The target is a bacterial acylphosphatase.

Target sequence: MKAIRLTISGRVQNVGYRRWFENQANKLGVKGYVKNLDTGDVEALVIGEETTLNILIEHGYIGPLRAEVQNIQQKEIVQFIEYTDFKMLR

Starting antibody Fv: VH: QVELVQSGAEVKKPGESLKISCKGSGYNTKYMVIGWVRQAPGKGLEWMGEIRFKDLKIEYSPSFQGQVTISADKSISTAYLQWSSLKASDTAMYYCARVKPLINIPQYWGQGTLVTVSS VL: DIALTQPASVSGSPGQSITISCTGTSSDSVSIDSVSWYQQHPGKAPKLMIYEASERYSGVSNRFSGSKSGNTASLTISGLQAEDEADYYCSSYDSILKITVFGGGTKLTVL

Here is the predicted structure of the unmutated complex.
């Protein structure tokens, strides 16, 4: 199990990105959250097996039709709170 | 803003080689998927194939397999369509399109490259 | 292989509504639920109008709508205007061949 914090930049707010990302994470069995930041970026915490997280991150570069992702910064989190699901936060 | 800019019109003779280009700009070009579409004069749109920039994987339409070569240069965000030996029947407008991955929808289109092959 | 079948032409007068059909022939590889519609004016690249059978793309007038019934997708243009005169293509993805497919196109004439 691995935990990565993602900072997702581009045209990613108000385009359905968080809901789309939540759906992708749930289909892959990844735990954590996704939320908007005041910066205009989206933050996600993703917890799962490394190969599964790599797939989710690839999907994260795609997004829904109206989104345009510029970059995803990744930071591995060594100590993390356990999550039982994946949720879009407000 | 996503844009696709294609190389200029070409006038060629049968038997000559040709390589045309499609340069993508805007967001997320390292993961883009570029398809090529042929439209013969007065005819409809024909999908030729596509290349995924992530891993340079190519999918050809069966009728174009072995007839053209699709390639890309990731460092300059450019896809290519290439013929080793042009035929008069290759005379057409050629479009590139940026395909939204996973849902496979051509979303953004280049301006077209007119290729004329005649003696 | 599966074809997407469109009428060769349709016509209408300014202010009328017209409908262009796109019928899939039997195959598990091409879904009418995923149909997109493109508008193409002479000498110009196609423009995405409708995707996923009924979703309007950004900036597309609400005079354009998409629907489906059975194995047929439909593009409806209400309040027909002269600039709507163009070629219209339906499109979908062939999941077995892993390629995009287009219908044969429909020429819309505004009389």

Every structure and binding outcome here comes from computation, not measurement.

## Round 1: heavy Q107M

Q: What does heavy Q107M do in CDR-H3 (numbering each chain sequentially)?

A: The variant is predicted to bind more weakly, so the starting design remains the current lead. Heavy Gln107 rests against target Leu65 and hydrogen-bonds to its backbone. Methionine lacks the amide for that bond, a plausible cause, though the new model is too uncertain to show its contacts.

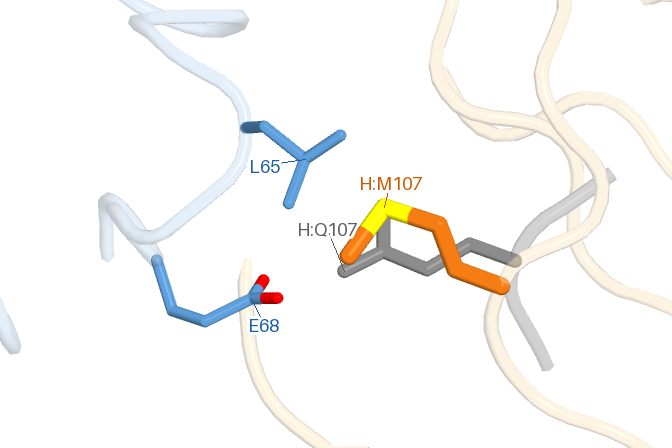
Heavy Q107M near target Leu65 and Glu68, with the old side chain gray, the new one orange and target residues blue. These views use one predicted model apiece and draw its polar contacts as dashes; the text goes by what most predictions agree on, which may be fewer bonds.

## Round 2: light Y57R

Q: How does light Y57R, in CDR-L2, fare?

A: Predicted binding is about the same, and the current lead stays. Light Tyr57 lies against target Leu65, while arginine finds no stable partner. This ring contact appears dispensable.

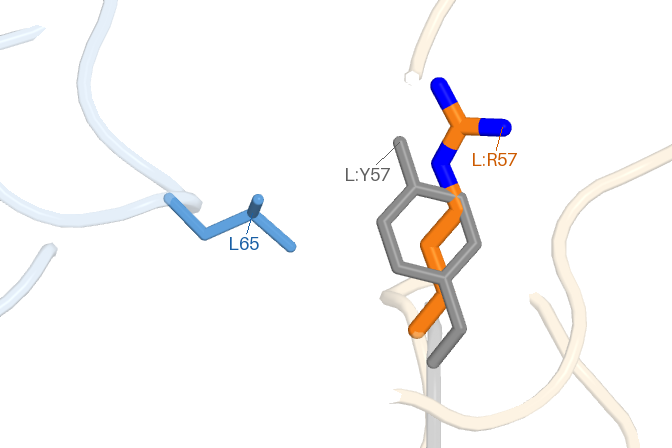
Light Y57R beside target Leu65.

## Round 3: heavy Y31W and light I96S

Q: What comes of pairing heavy Y31W in CDR-H1 with light I96S in CDR-L3?

A: Expected binding hardly moves, and neither swap is kept. Heavy Trp31 retains the tyrosine's contact with target Tyr61 and also reaches target Glu58, while heavy Asn28 stops leaning on that same Tyr61. Light position 96 has no lasting contact either way.

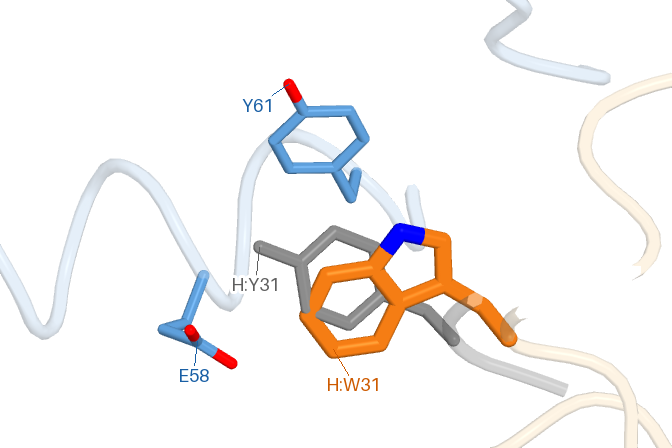
Heavy Y31W with target Glu58 and Tyr61.

## Round 4: heavy G26V and light Y51I

Q: What about heavy G26V in CDR-H1 together with light Y51I in the framework?

A: This design is predicted to bind more tightly and becomes the current lead. Heavy Gly26 only grazes target Gln70, and valine holds no contact. Light Ile51 meets target Leu65, as the tyrosine does.

Elsewhere, heavy Asn28 gains a hydrogen bond to the backbone of target Gln70, heavy Tyr31 reaches target Glu58, and heavy Tyr108 loses its hydrogen bond to target Glu68. This round alone cannot credit either swap.

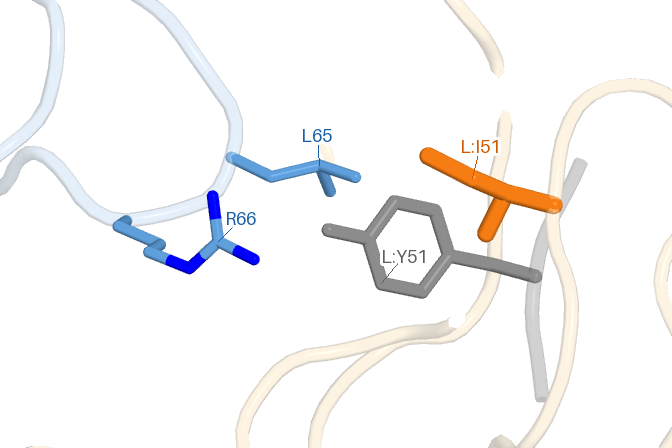
Light Y51I with target Leu65 and Arg66.

## Round 5: heavy Y27F

Q: What happens when heavy Y27F removes a hydroxyl from CDR-H1?

A: Modelled binding holds level, so the swap is set aside. Heavy Tyr27 spans target Gly10, Arg11, Glu68, Val69 and Gln70. Phenylalanine keeps only Glu68 and Gln70, suggesting that the wider footprint adds little.

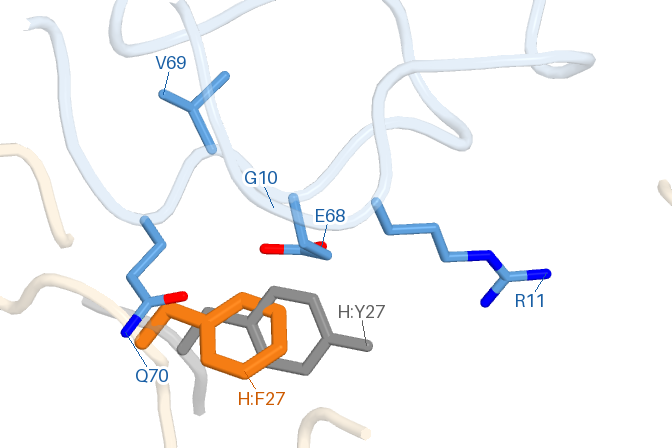
Heavy Y27F among target Gly10, Arg11, Glu68, Val69 and Gln70.

## Round 6: heavy P101L

Q: How does the design respond to heavy P101L in CDR-H3?

A: Predicted affinity is similar, and proline stays. Both side chains sit against target Ile62, which seems to accept either nonpolar partner.

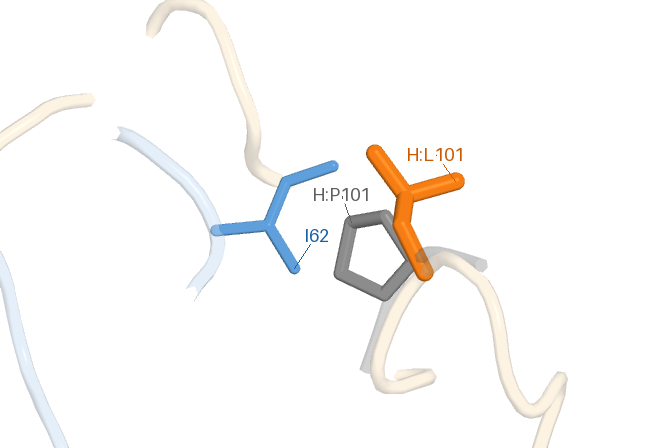
Heavy P101L next to target Ile62.

## Round 7: light D33N

Q: What follows from light D33N, which removes a negative charge from CDR-L1?

A: Computed binding is essentially unchanged, and the current lead stands. Neither aspartate nor asparagine consistently touches the target, which may be why the charge matters little.

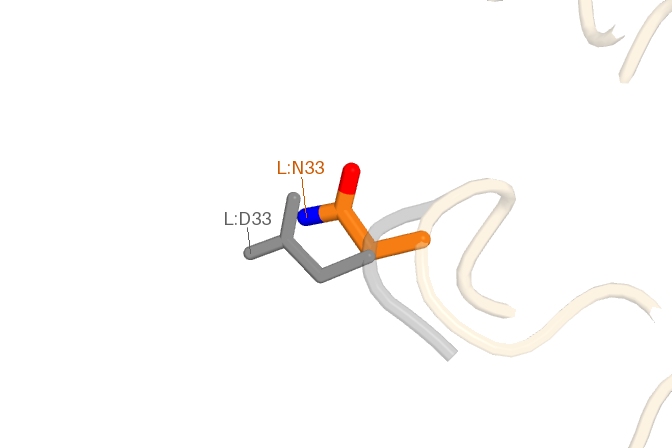
Light D33N, with no target residue close enough to draw.

## Round 8: heavy K54L

Q: What is the effect of heavy K54L in CDR-H2?

A: The variant is predicted to bind about as well and is not adopted. Heavy Lys54 forms a salt bridge with target Glu58, whereas leucine makes no regular contact. Salt bridges often yield little net benefit because both charges must shed water, and that may apply here.

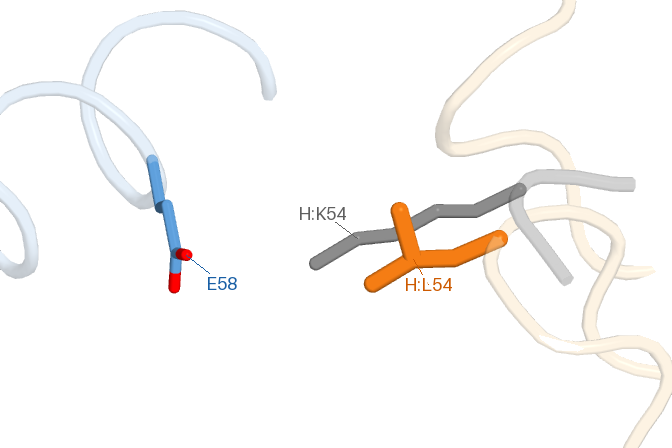
Heavy K54L with target Glu58.

## Round 9: heavy V99T

Q: Where does heavy V99T, in CDR-H3, leave the design?

A: It is predicted to bind more tightly, and threonine joins the current lead. Neither residue steadily engages the target, and heavy Lys100 ceases to rest on target Leu65, so the contacts do not explain the gain. Threonine resembles valine in shape but carries a hydroxyl, which might influence how the loop sits.

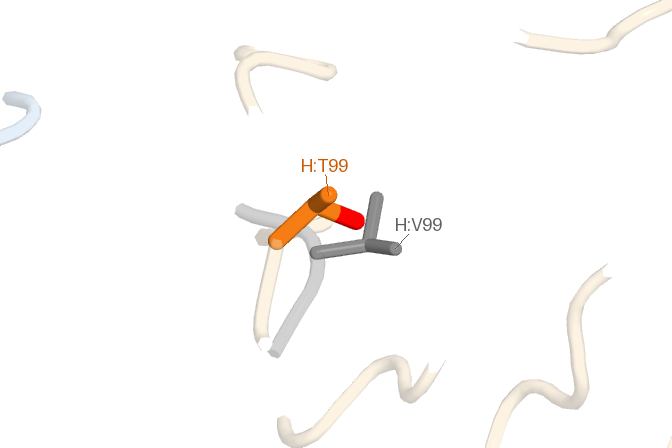
Heavy V99T, with no target residue in drawing range.

## Round 10: heavy V26G

Q: What if heavy V26G returns CDR-H1 to its starting sequence?

A: With glycine back, the design is predicted to bind far more weakly, so valine stays. Neither residue holds a target contact, but others shift. Hydrogen bonds vanish between heavy Tyr31 and target Glu58, and between light Ser58 and target Arg66. Heavy Asn28 gains bonds to the backbone of target Tyr61 and Val69, and heavy Lys54 settles against target Glu58.

This isolates heavy Val26 as valuable, perhaps because it restrains a loop that glycine leaves flexible.

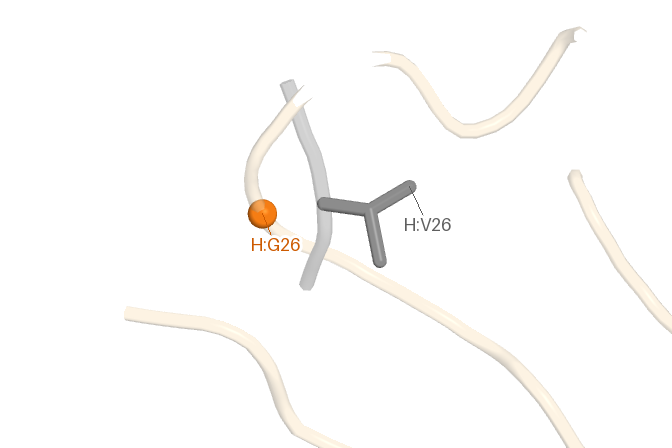
Heavy V26G, with no target residue near enough to show.

## Round 11: heavy I58T

Q: How does heavy I58T, in CDR-H2, compare?

A: Expected binding stays much the same, and isoleucine remains. Neither side chain has a persistent target partner, consistent with a tolerant position.

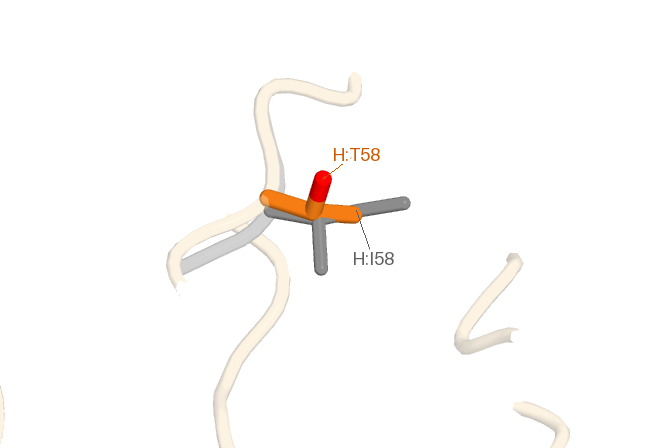
Heavy I58T, with no target residue close enough to appear.

## Round 12: light I51Y

Q: What happens when light I51Y puts the original framework residue back?

A: The result is predicted to bind more tightly and takes over as the current lead. Both residues touch target Leu65, though the broad aromatic ring may fit it better. Together with round 10, this suggests that heavy G26V drives the gain in round 4.

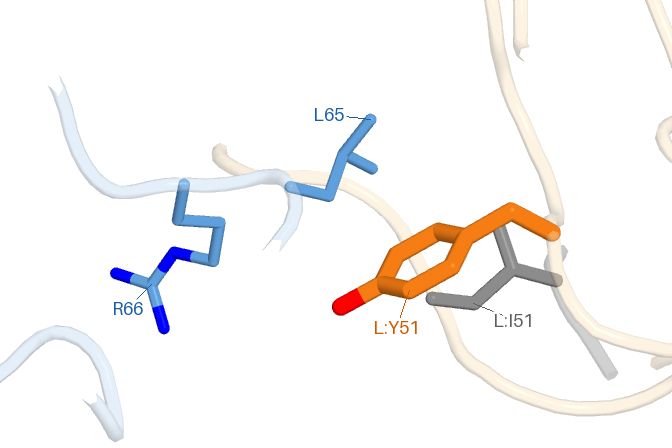
Light I51Y beside target Leu65 and Arg66.

## Round 13: heavy Y27V

Q: What does heavy Y27V, a smaller side chain in CDR-H1, do?

A: It makes little difference to predicted binding, and tyrosine is retained. In the current lead, heavy Tyr27 covers target Gly10, Glu68, Val69 and Gln70, while valine reaches only Gln70. Even the ring appears optional.

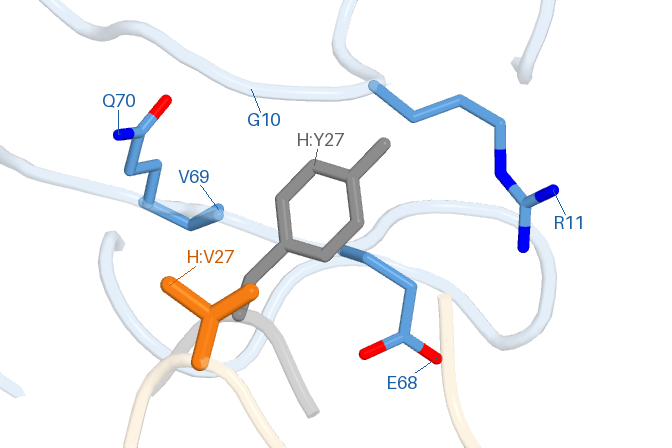
Heavy Y27V with target Gly10, Arg11, Glu68, Val69 and Gln70.

## Round 14: light S95Y

Q: And light S95Y, in CDR-L3?

A: Modelled affinity is comparable, so the current lead carries on. Serine has no stable target contact, and the much larger tyrosine finds none either.

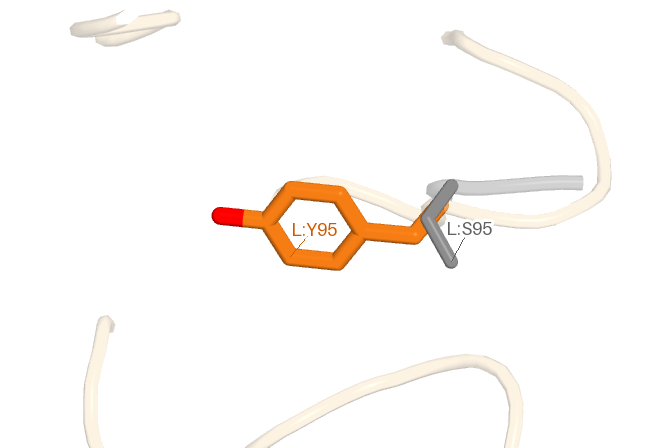
Light S95Y, with no target residue within drawing distance.

## Round 15: heavy R98N

Q: How does heavy R98N, in CDR-H3, turn out?

A: The variant is predicted to bind much more weakly and is dropped. Heavy Arg98 forms a salt bridge with target Glu68, which the shorter, neutral asparagine loses. Heavy Tyr108 gains a hydrogen bond to that glutamate, apparently a poor substitute for the charge pair.

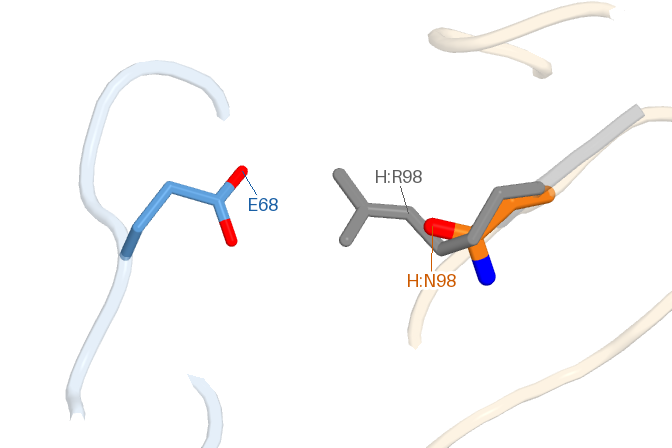
Heavy R98N near target Glu68.

## Round 16: heavy K100L

Q: What results from heavy K100L, also in CDR-H3?

A: Far weaker binding is predicted, and lysine stays. Heavy Lys100 lies against target Ile62 and hydrogen-bonds to the backbone of target Ile62, Pro64 and Ala67. Leucine keeps only the nonpolar contact, which points to the lysine's amino group as the important part.

Heavy Tyr27 also loses touch with target Val69, and the hydrogen bonds from heavy Tyr31 to target Glu58 and from light Ser58 to target Arg66 disappear.

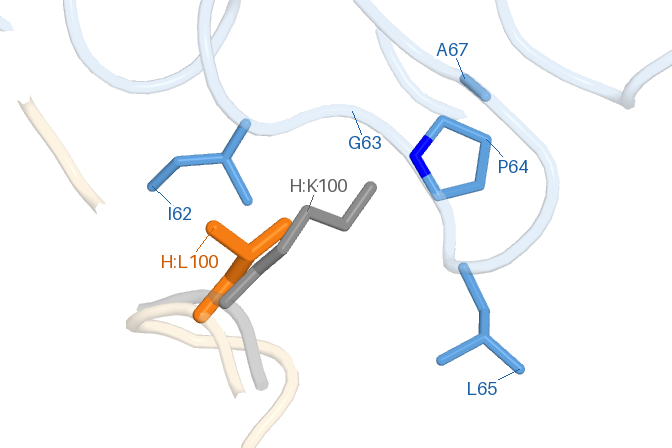
Heavy K100L with target Ile62, Gly63, Pro64, Leu65 and Ala67.

## What this target wants

The best design overall is the one from round 12: VH: QVELVQSGAEVKKPGESLKISCKGSVYNTKYMVIGWVRQAPGKGLEWMGEIRFKDLKIEYSPSFQGQVTISADKSISTAYLQWSSLKASDTAMYYCARTKPLINIPQYWGQGTLVTVSS VL: DIALTQPASVSGSPGQSITISCTGTSSDSVSIDSVSWYQQHPGKAPKLMIYEASERYSGVSNRFSGSKSGNTASLTISGLQAEDEADYYCSSYDSILKITVFGGGTKLTVL

It differs from the start only by heavy G26V and V99T, yet is predicted to bind far more tightly, with a confidently modelled interface.

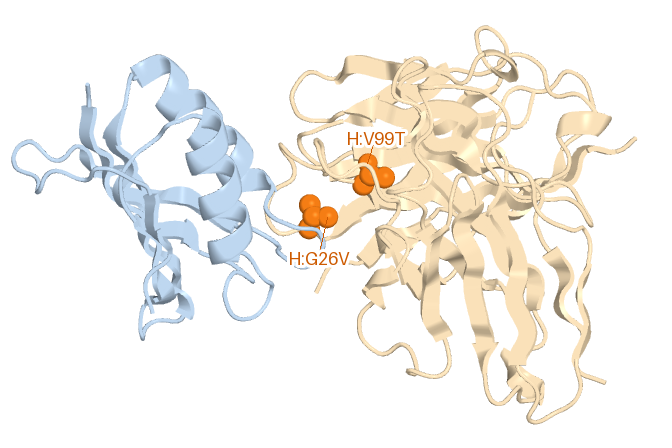
The final complex, with the target pale blue, the binder pale orange, and the side chains from heavy G26V and V99T as orange spheres.

The predictions favor polar anchors in CDR-H3: heavy Arg98 to pair with target Glu68, heavy Lys100 to donate hydrogen bonds to the backbone of target Ile62, Pro64 and Ala67, and heavy Gln107 to bond with the backbone of target Leu65.

Nonpolar contacts surround these anchors. Target Leu65 meets heavy Ile103 and Ile105 and light Tyr51 and Tyr57, with tyrosine preferred over isoleucine at light 51. Target Ile62 meets heavy Pro101 and Leu102. Heavy positions 102, 103 and 105 are untested, so their roles rest on modelled contacts alone.

The predictions also favor heavy Val26 and Thr99, possibly for loop shape, since neither steadily touches the target. By contrast, heavy Tyr27, heavy Lys54 and light Tyr57 can each give up contacts at little computed cost. The changes to avoid, on these predictions, are glycine at heavy 26 and swaps that strip the charge or hydrogen bonding from the CDR-H3 anchors.